Interviewer: The target is a DUF721 domain-containing protein from Bacteroidota, possibly just one domain of it, with this sequence: MGKGNEYTLKEAIEAMLHAYKLDGKLSEVKLIGTWEKVMGPAIQKYTRKIFIRNRVLYVELASAVLREELSYGKSKIVQSLNEECGGQIIDDIVLT

The starting design is a 63-residue minibinder: SNKKKKKAIRALKKIRSSLTKAAKKAQKAQKKDPGSKKISDLVIALRFAIAYVSLAILDVQNA

Predicted structure:
Amino acid sequence: MGKGNEYTLKEAIEAMLHAYKLDGKLSEVKLIGTWEKVMGPAIQKYTRKIFIRNRVLYVELASAVLREELSYGKSKIVQSLNEECGGQIIDDIVLT
Amino acid sequence: SNKKKKKAIRALKKIRSSLTKAAKKAQKAQKKDPGSKKISDLVIALRFAIAYVSLAILDVQNA
């Protein structure tokens, strides 16, 4: 029977990333990776480019109708993406 | 077949028209009660539905 307590590998990695201030960049990668989960495969198919800069998510969409209709719910999209990632990673979204 | 494709597009366009009419009605209600979360959520849901139907039309057209 093993003795002593130790950090899980996950906990040790998370502590190290936080200590080196890399946790913000990994959170951004995680958020970008959830785009299809939150918005669905149809919107993902029409997403040409997606990135974060200065806490703003930039999404280049291949459909003008998609840009127009999604603009009605930009704050809802931001909320859904942040909630899925368990944090407040972005403050706004720009649909291009 | 092209006939089935055209029939599917017509059906999708009818659904989009109905959603658009519903969205316009919800937006008029929103102007009368701009603080209502229920009406705001309905507008968003209808507009997103229009987006998804529009993508479905594009997919059928490009198939």

Where do they meet?

Designer: The binder's second helix lies against a mostly helical site. The target offers nonpolar side chains at M39, A42, I43, L66, L70 and I77, aromatic rings at Y46 and Y72, a bare patch at G73, and charges at K45, E69 and K76. Every structure and outcome here is computed rather than measured.

Interviewer: The first step mutates the binder with I44K/D59E. What do the original residues do?

Designer: I44 rests on target G73, while D59 forms a salt bridge with target K45 and a hydrogen bond to Y46. The pair is computed to be strongly unfavorable, leaving no reliable pose. Lysine adds charge at a nonpolar contact and glutamate lengthens the acid's reach, so either could be responsible.

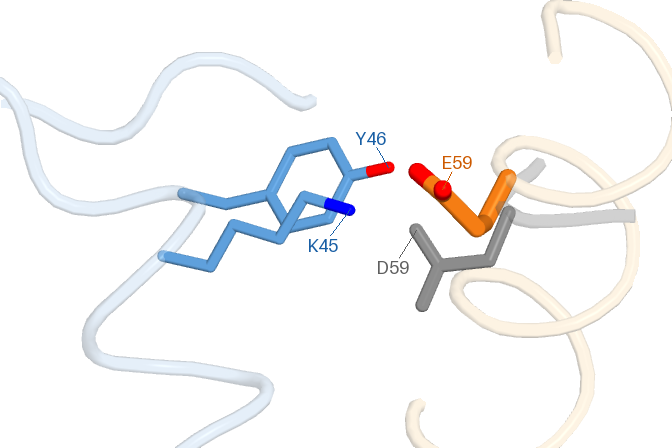
D59E laid onto the earlier pose, with the old side chain gray, the new one orange and target K45 and Y46 blue. In every panel, a dashed line is a polar contact in that particular model; only those that persist from model to model count as bonds in the text.

Interviewer: What about R47E/D59E?

Designer: R47 makes a salt bridge with target E69 and leans on Y72, and D59 holds K45 and Y46. Predicted binding is greatly reduced, and the binder has no dependable placement. An acid facing E69 would probably be repelled, though D59E may also contribute.

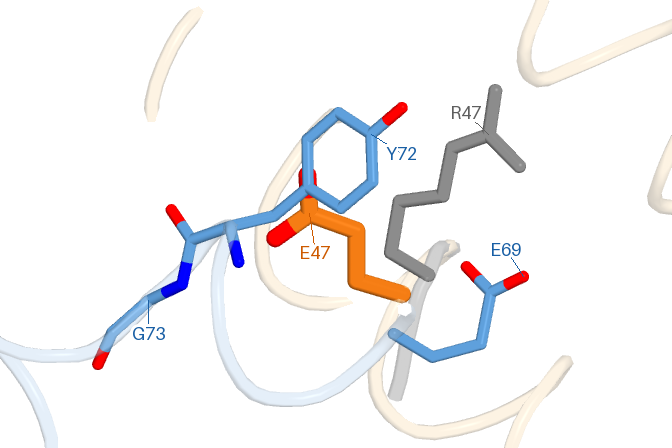
R47E laid onto the earlier pose, with target E69, Y72 and G73.

Interviewer: And L55A?

Designer: L55 sits among target A42, I43, Y46 and L66. The mutation is predicted to boost binding, so this design becomes the running best. Alanine touches only Y46, but other contacts adjust. Binder A51 shifts from target E69 to L70, R47 now also packs against E69, and D59 gains a backbone hydrogen bond with Y46. A smaller side chain may let the whole helix seat better, even though it makes fewer contacts itself.

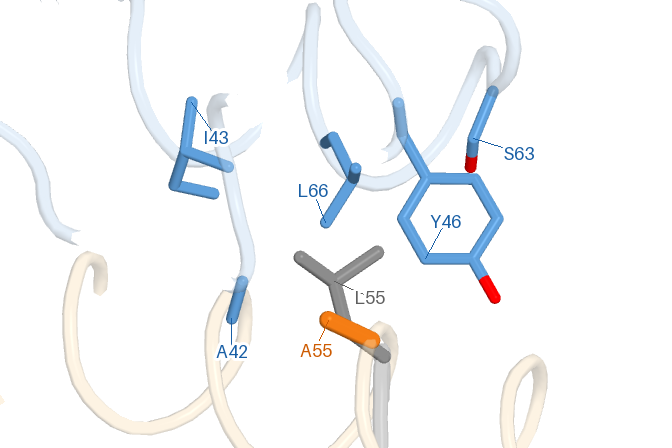
L55A with target A42, I43, Y46, S63 and L66.

Interviewer: With A55 carried forward, how does Y52E/A55F fare?

Designer: Y52 hydrogen bonds to the backbone of target M39 and lies against the neighboring nonpolar patch, including I43, while A55 touches Y46. The variant scores far below the running best, with no trustworthy pose. Glutamate may be a poor match for that patch, and phenylalanine may crowd position 55, but the effects cannot be separated.

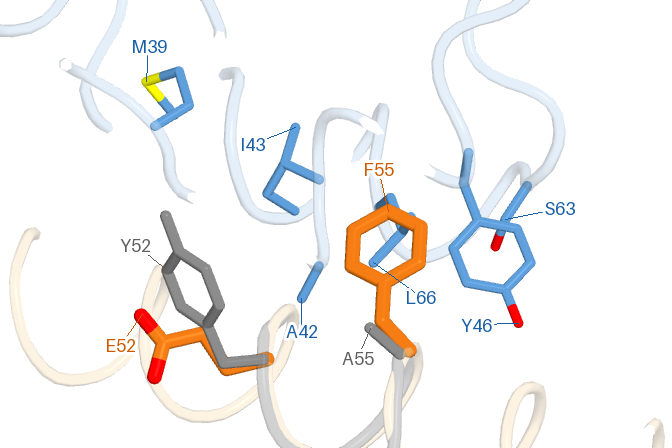
Y52E/A55F laid onto the earlier pose, with target M39, A42, I43, Y46, S63 and L66.

Interviewer: What happens with L58F/D59E?

Designer: Both original residues engage target Y46, L58 by packing and D59 by hydrogen bonding, and D59 also pairs with K45. The predicted effect is strongly negative, and the binding arrangement becomes uncertain. Enlarging two neighbors might disturb the fit around that one ring.

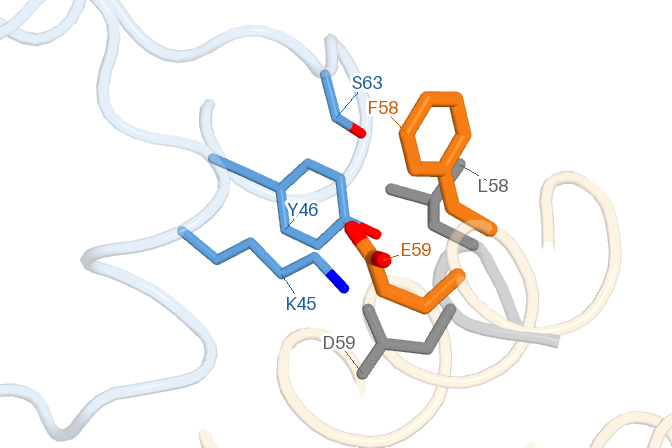
L58F/D59E laid onto the earlier pose, with target K45, Y46 and S63.

Interviewer: F48Y adds just a hydroxyl. Where is that ring?

Designer: F48 packs against target L70, G73 and I77. The addition is predicted to diminish binding sharply, and no convincing pose emerges. The ring's surroundings are nonpolar, so a hydroxyl may lack either room or a hydrogen-bonding partner.

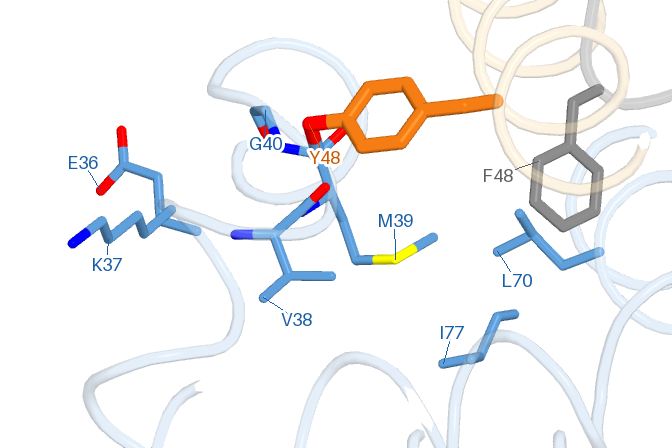
F48Y with target M39, L70, I77 and nearby residues.

Interviewer: How about F48L/I50F?

Designer: F48 covers that same patch, and I50 lies against target E69. This combination is computed to be highly unfavorable, with the binder's position unresolved. Leucine could leave the patch underfilled, or the new ring at 50 could sit badly beside E69.

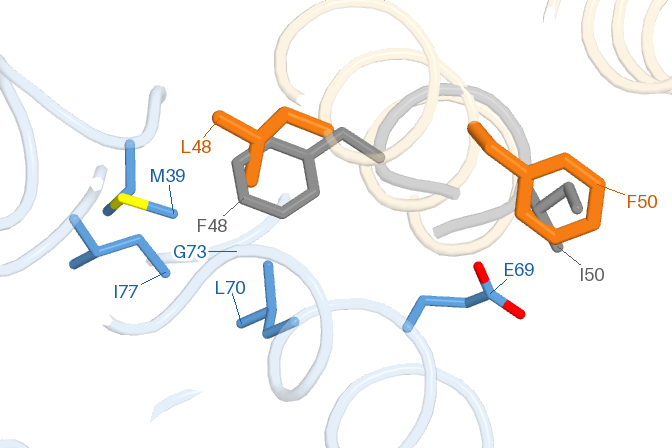
F48L/I50F with target M39, E69, L70, G73 and I77.

Interviewer: What does Y52F do?

Designer: It removes the hydroxyl from the tyrosine that bonds to the target's M39 backbone and contacts I43. Predicted binding is heavily reduced, and the pose is no longer credible. Since the ring remains, the lost hydrogen bond is the likely cause. Such a bond can both satisfy a partly buried backbone group and fix a helix's orientation.

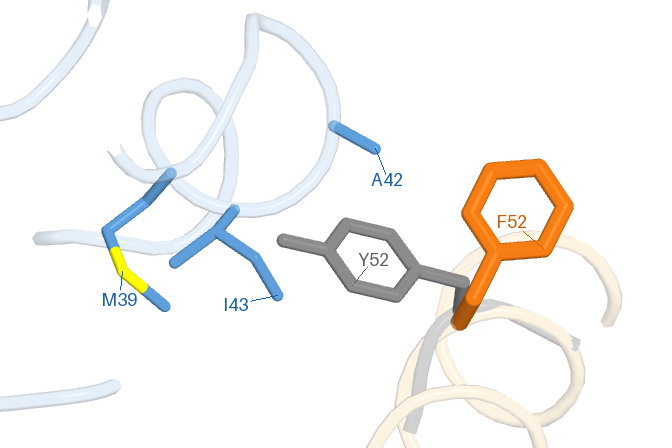
Y52F laid onto the earlier pose, with target M39, A42 and I43.

Interviewer: And Y52S, which keeps a hydroxyl and drops the ring?

Designer: Here the tyrosine being replaced again reaches target M39 and I43. Serine scores far below the running best and gives no settled pose. Its hydroxyl is probably too close to the binder's helix to reach M39. Together with Y52F, this suggests that the position needs both the polar tip and the ring that carries it.

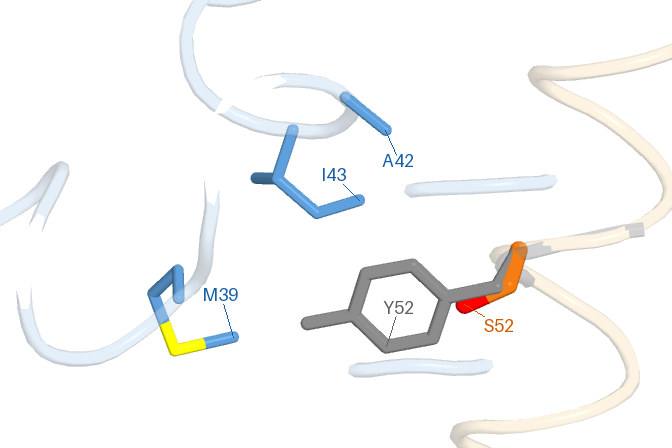
Y52S laid onto the earlier pose, with target M39, A42 and I43.

Interviewer: What about R47N?

Designer: In the running best, R47 packs against target E69 and Y72 and forms a salt bridge with E69. The predicted effect is very negative, without a reliable placement. Asparagine can donate hydrogen bonds, but it may be too small to engage E69 while also covering Y72.

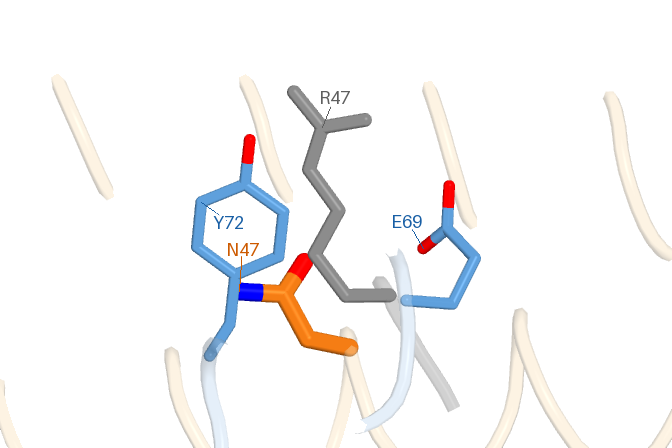
R47N with target E69 and Y72.

Interviewer: I44M exchanges one nonpolar residue for another. What follows?

Designer: I44 is the residue over target G73. Methionine is predicted to diminish binding severely, leaving the pose in doubt. Glycine has no side chain, so this contact lies close to the target's backbone. Compact, branched isoleucine may fit there better than a long, flexible chain.

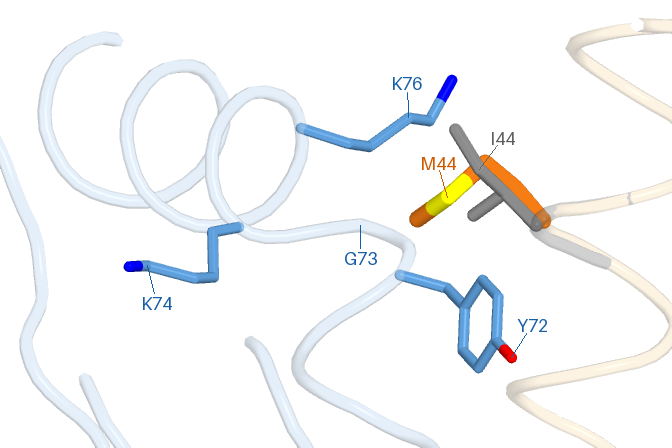
I44M laid onto the earlier pose, with target Y72, G73, K74 and K76.

Interviewer: Where do S40K/Q61E sit?

Designer: Both are on the binder's second helix, and neither S40 nor Q61 touches the target consistently. Predicted binding is essentially unchanged, so the running best stays. K40 just grazes target S75, and E61 has no lasting partner. The new charges presumably remain in solvent.

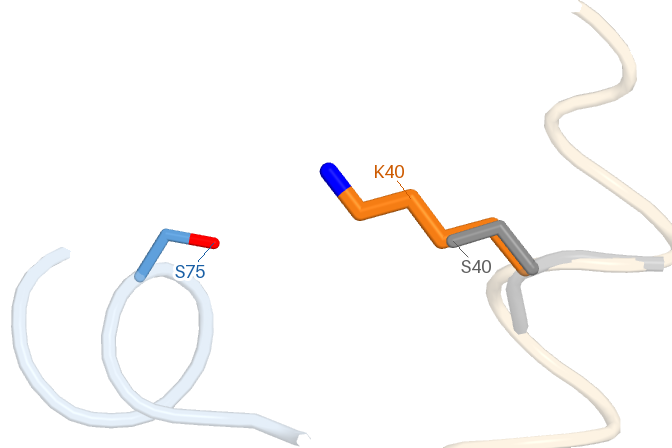
S40K with target S75.

Interviewer: How does I44L/D59E come out?

Designer: I44 covers target G73, and D59 binds K45 and Y46. The pair is computed to be very unfavorable and yields no dependable pose. Leucine moves the branch point, which could spoil a close fit. Every variant so far with D59E has also scored far below its parent, but always with a second mutation, so glutamate remains only a suspect.

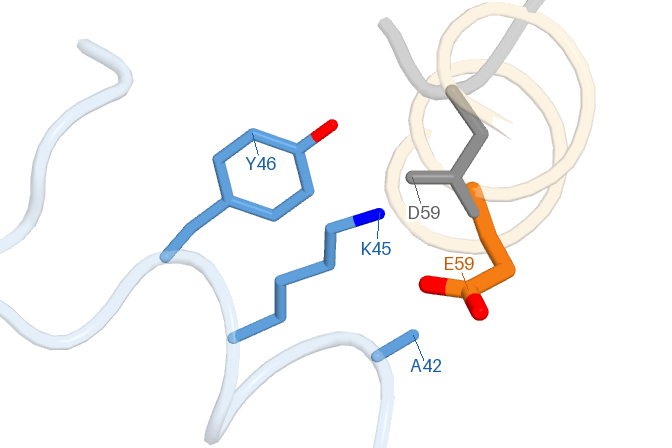
D59E with target A42, K45 and Y46.

Interviewer: What about F48L alone?

Designer: It replaces the ring on target L70, G73 and I77, leaving binder I50 intact. Predicted binding is again greatly reduced, with no clear pose. F48L is therefore enough for a large predicted loss, and the earlier pair says little about I50F. With tyrosine also disfavored, the patch seems to want a broad, flat, entirely nonpolar side chain.

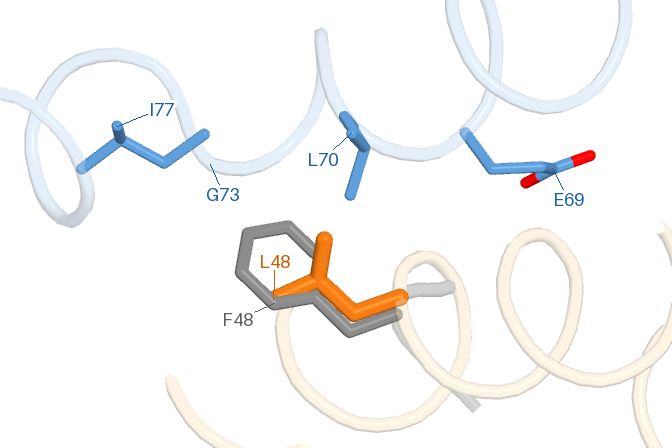
F48L laid onto the earlier pose, with target E69, L70, G73 and I77.

Interviewer: And A55M/L58Y?

Designer: A55 and L58 both touch target Y46. The variant scores far below the running best, and its placement is uncertain. Added bulk may push the helix away from Y46, which would agree with the result for L55A, though neither mutation is isolated here.

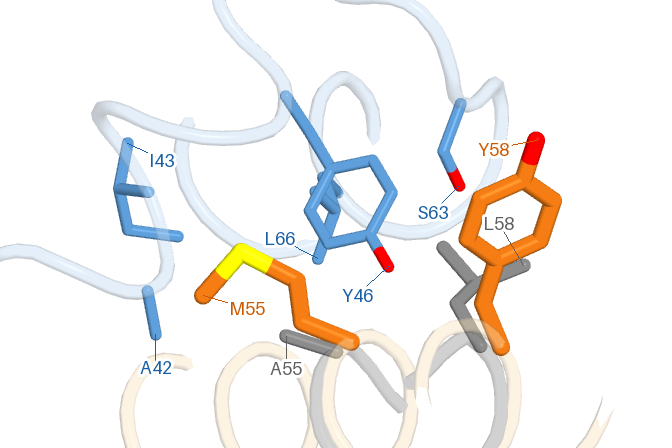
A55M/L58Y laid onto the earlier pose, with target A42, I43, Y46, S63 and L66.

Interviewer: What happens with R47M/F48T?

Designer: R47 engages target E69 and Y72, and F48 spans L70, G73 and I77. The predicted effect is strongly negative, and no convincing complex forms. Methionine offers E69 no hydrogen bond, and threonine is much smaller than the ring it replaces. Either loss might suffice.

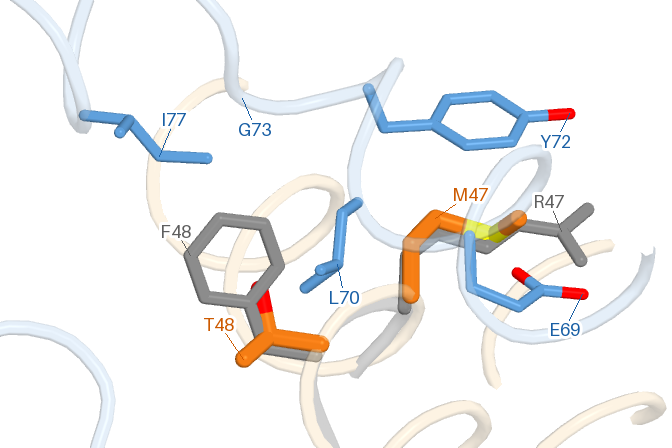
R47M/F48T laid onto the earlier pose, with target E69, L70, Y72, G73 and I77.

Interviewer: How about T20Y/R47H?

Designer: T20 is on the binder's first helix and has no steady target contact, while R47 bridges to target E69 and packs against it and Y72. Predicted binding is improved, making this the running best. H47 hydrogen bonds to E69 and lies against Y72, and Y20 has no consistent contact. Histidine's ring may combine polar bonding and packing in a way asparagine cannot, so the salt bridge appears dispensable. Still, Y20 could act through the binder's fold, and neither mutation can take the credit alone.

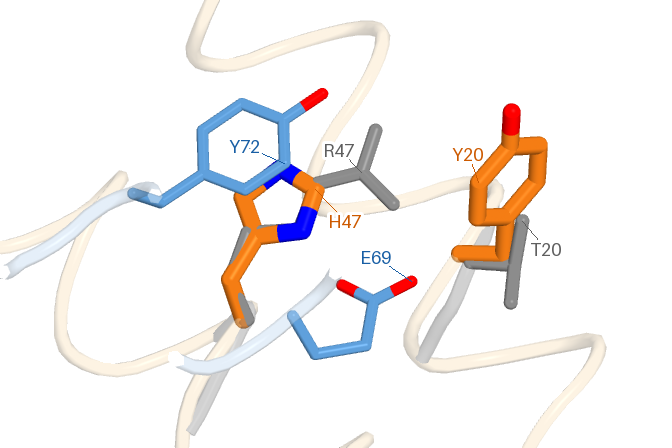
T20Y/R47H, with target E69 and Y72 drawn.

Interviewer: Which design is best overall?

Designer: The one carrying T20Y/R47H/L55A, which scores far above the start and has a confidently predicted interface. Its sequence is: SNKKKKKAIRALKKIRSSLYKAAKKAQKAQKKDPGSKKISDLVIALHFAIAYVSAAILDVQNA

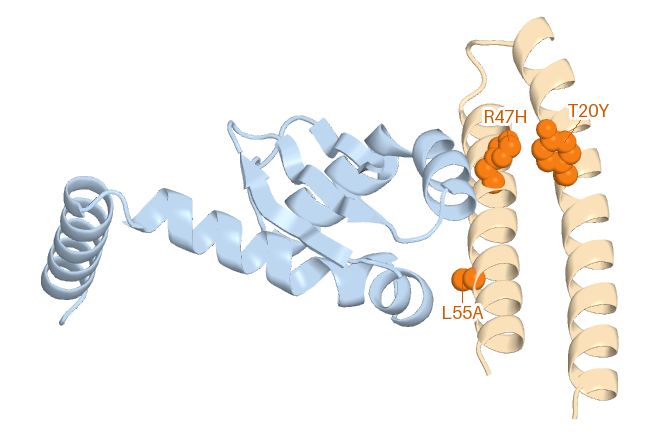
The final complex, with the target pale blue, the binder pale orange and the side chains that differ from the start as orange spheres.

Interviewer: What does this target want from a binder?

Designer: The predictions favor a closely seated helix with precisely shaped side chains. On the binder, they favor isoleucine at 44 over target G73, phenylalanine at 48 on L70, G73 and I77, and tyrosine at 52 reaching the M39 backbone. Position 47 seems to need a residue that both bonds to target E69 and covers Y72, as histidine and arginine do. At 55, small alanine is preferred to leucine.

Around that core, the best design has L58 on target Y46, D59 holding K45 and Y46, I50 against E69 and A51 against L70, though none of these is mutated alone. Binder D41 also pairs with target K76, while binder K37 puts a like charge near it.

The clearest things to avoid are tyrosine or leucine at 48, phenylalanine or serine at 52, methionine at 44 and asparagine at 47. On weaker evidence from paired mutations, the predictions also discourage an acid facing target E69, extra bulk beside Y46 and a longer acid at 59.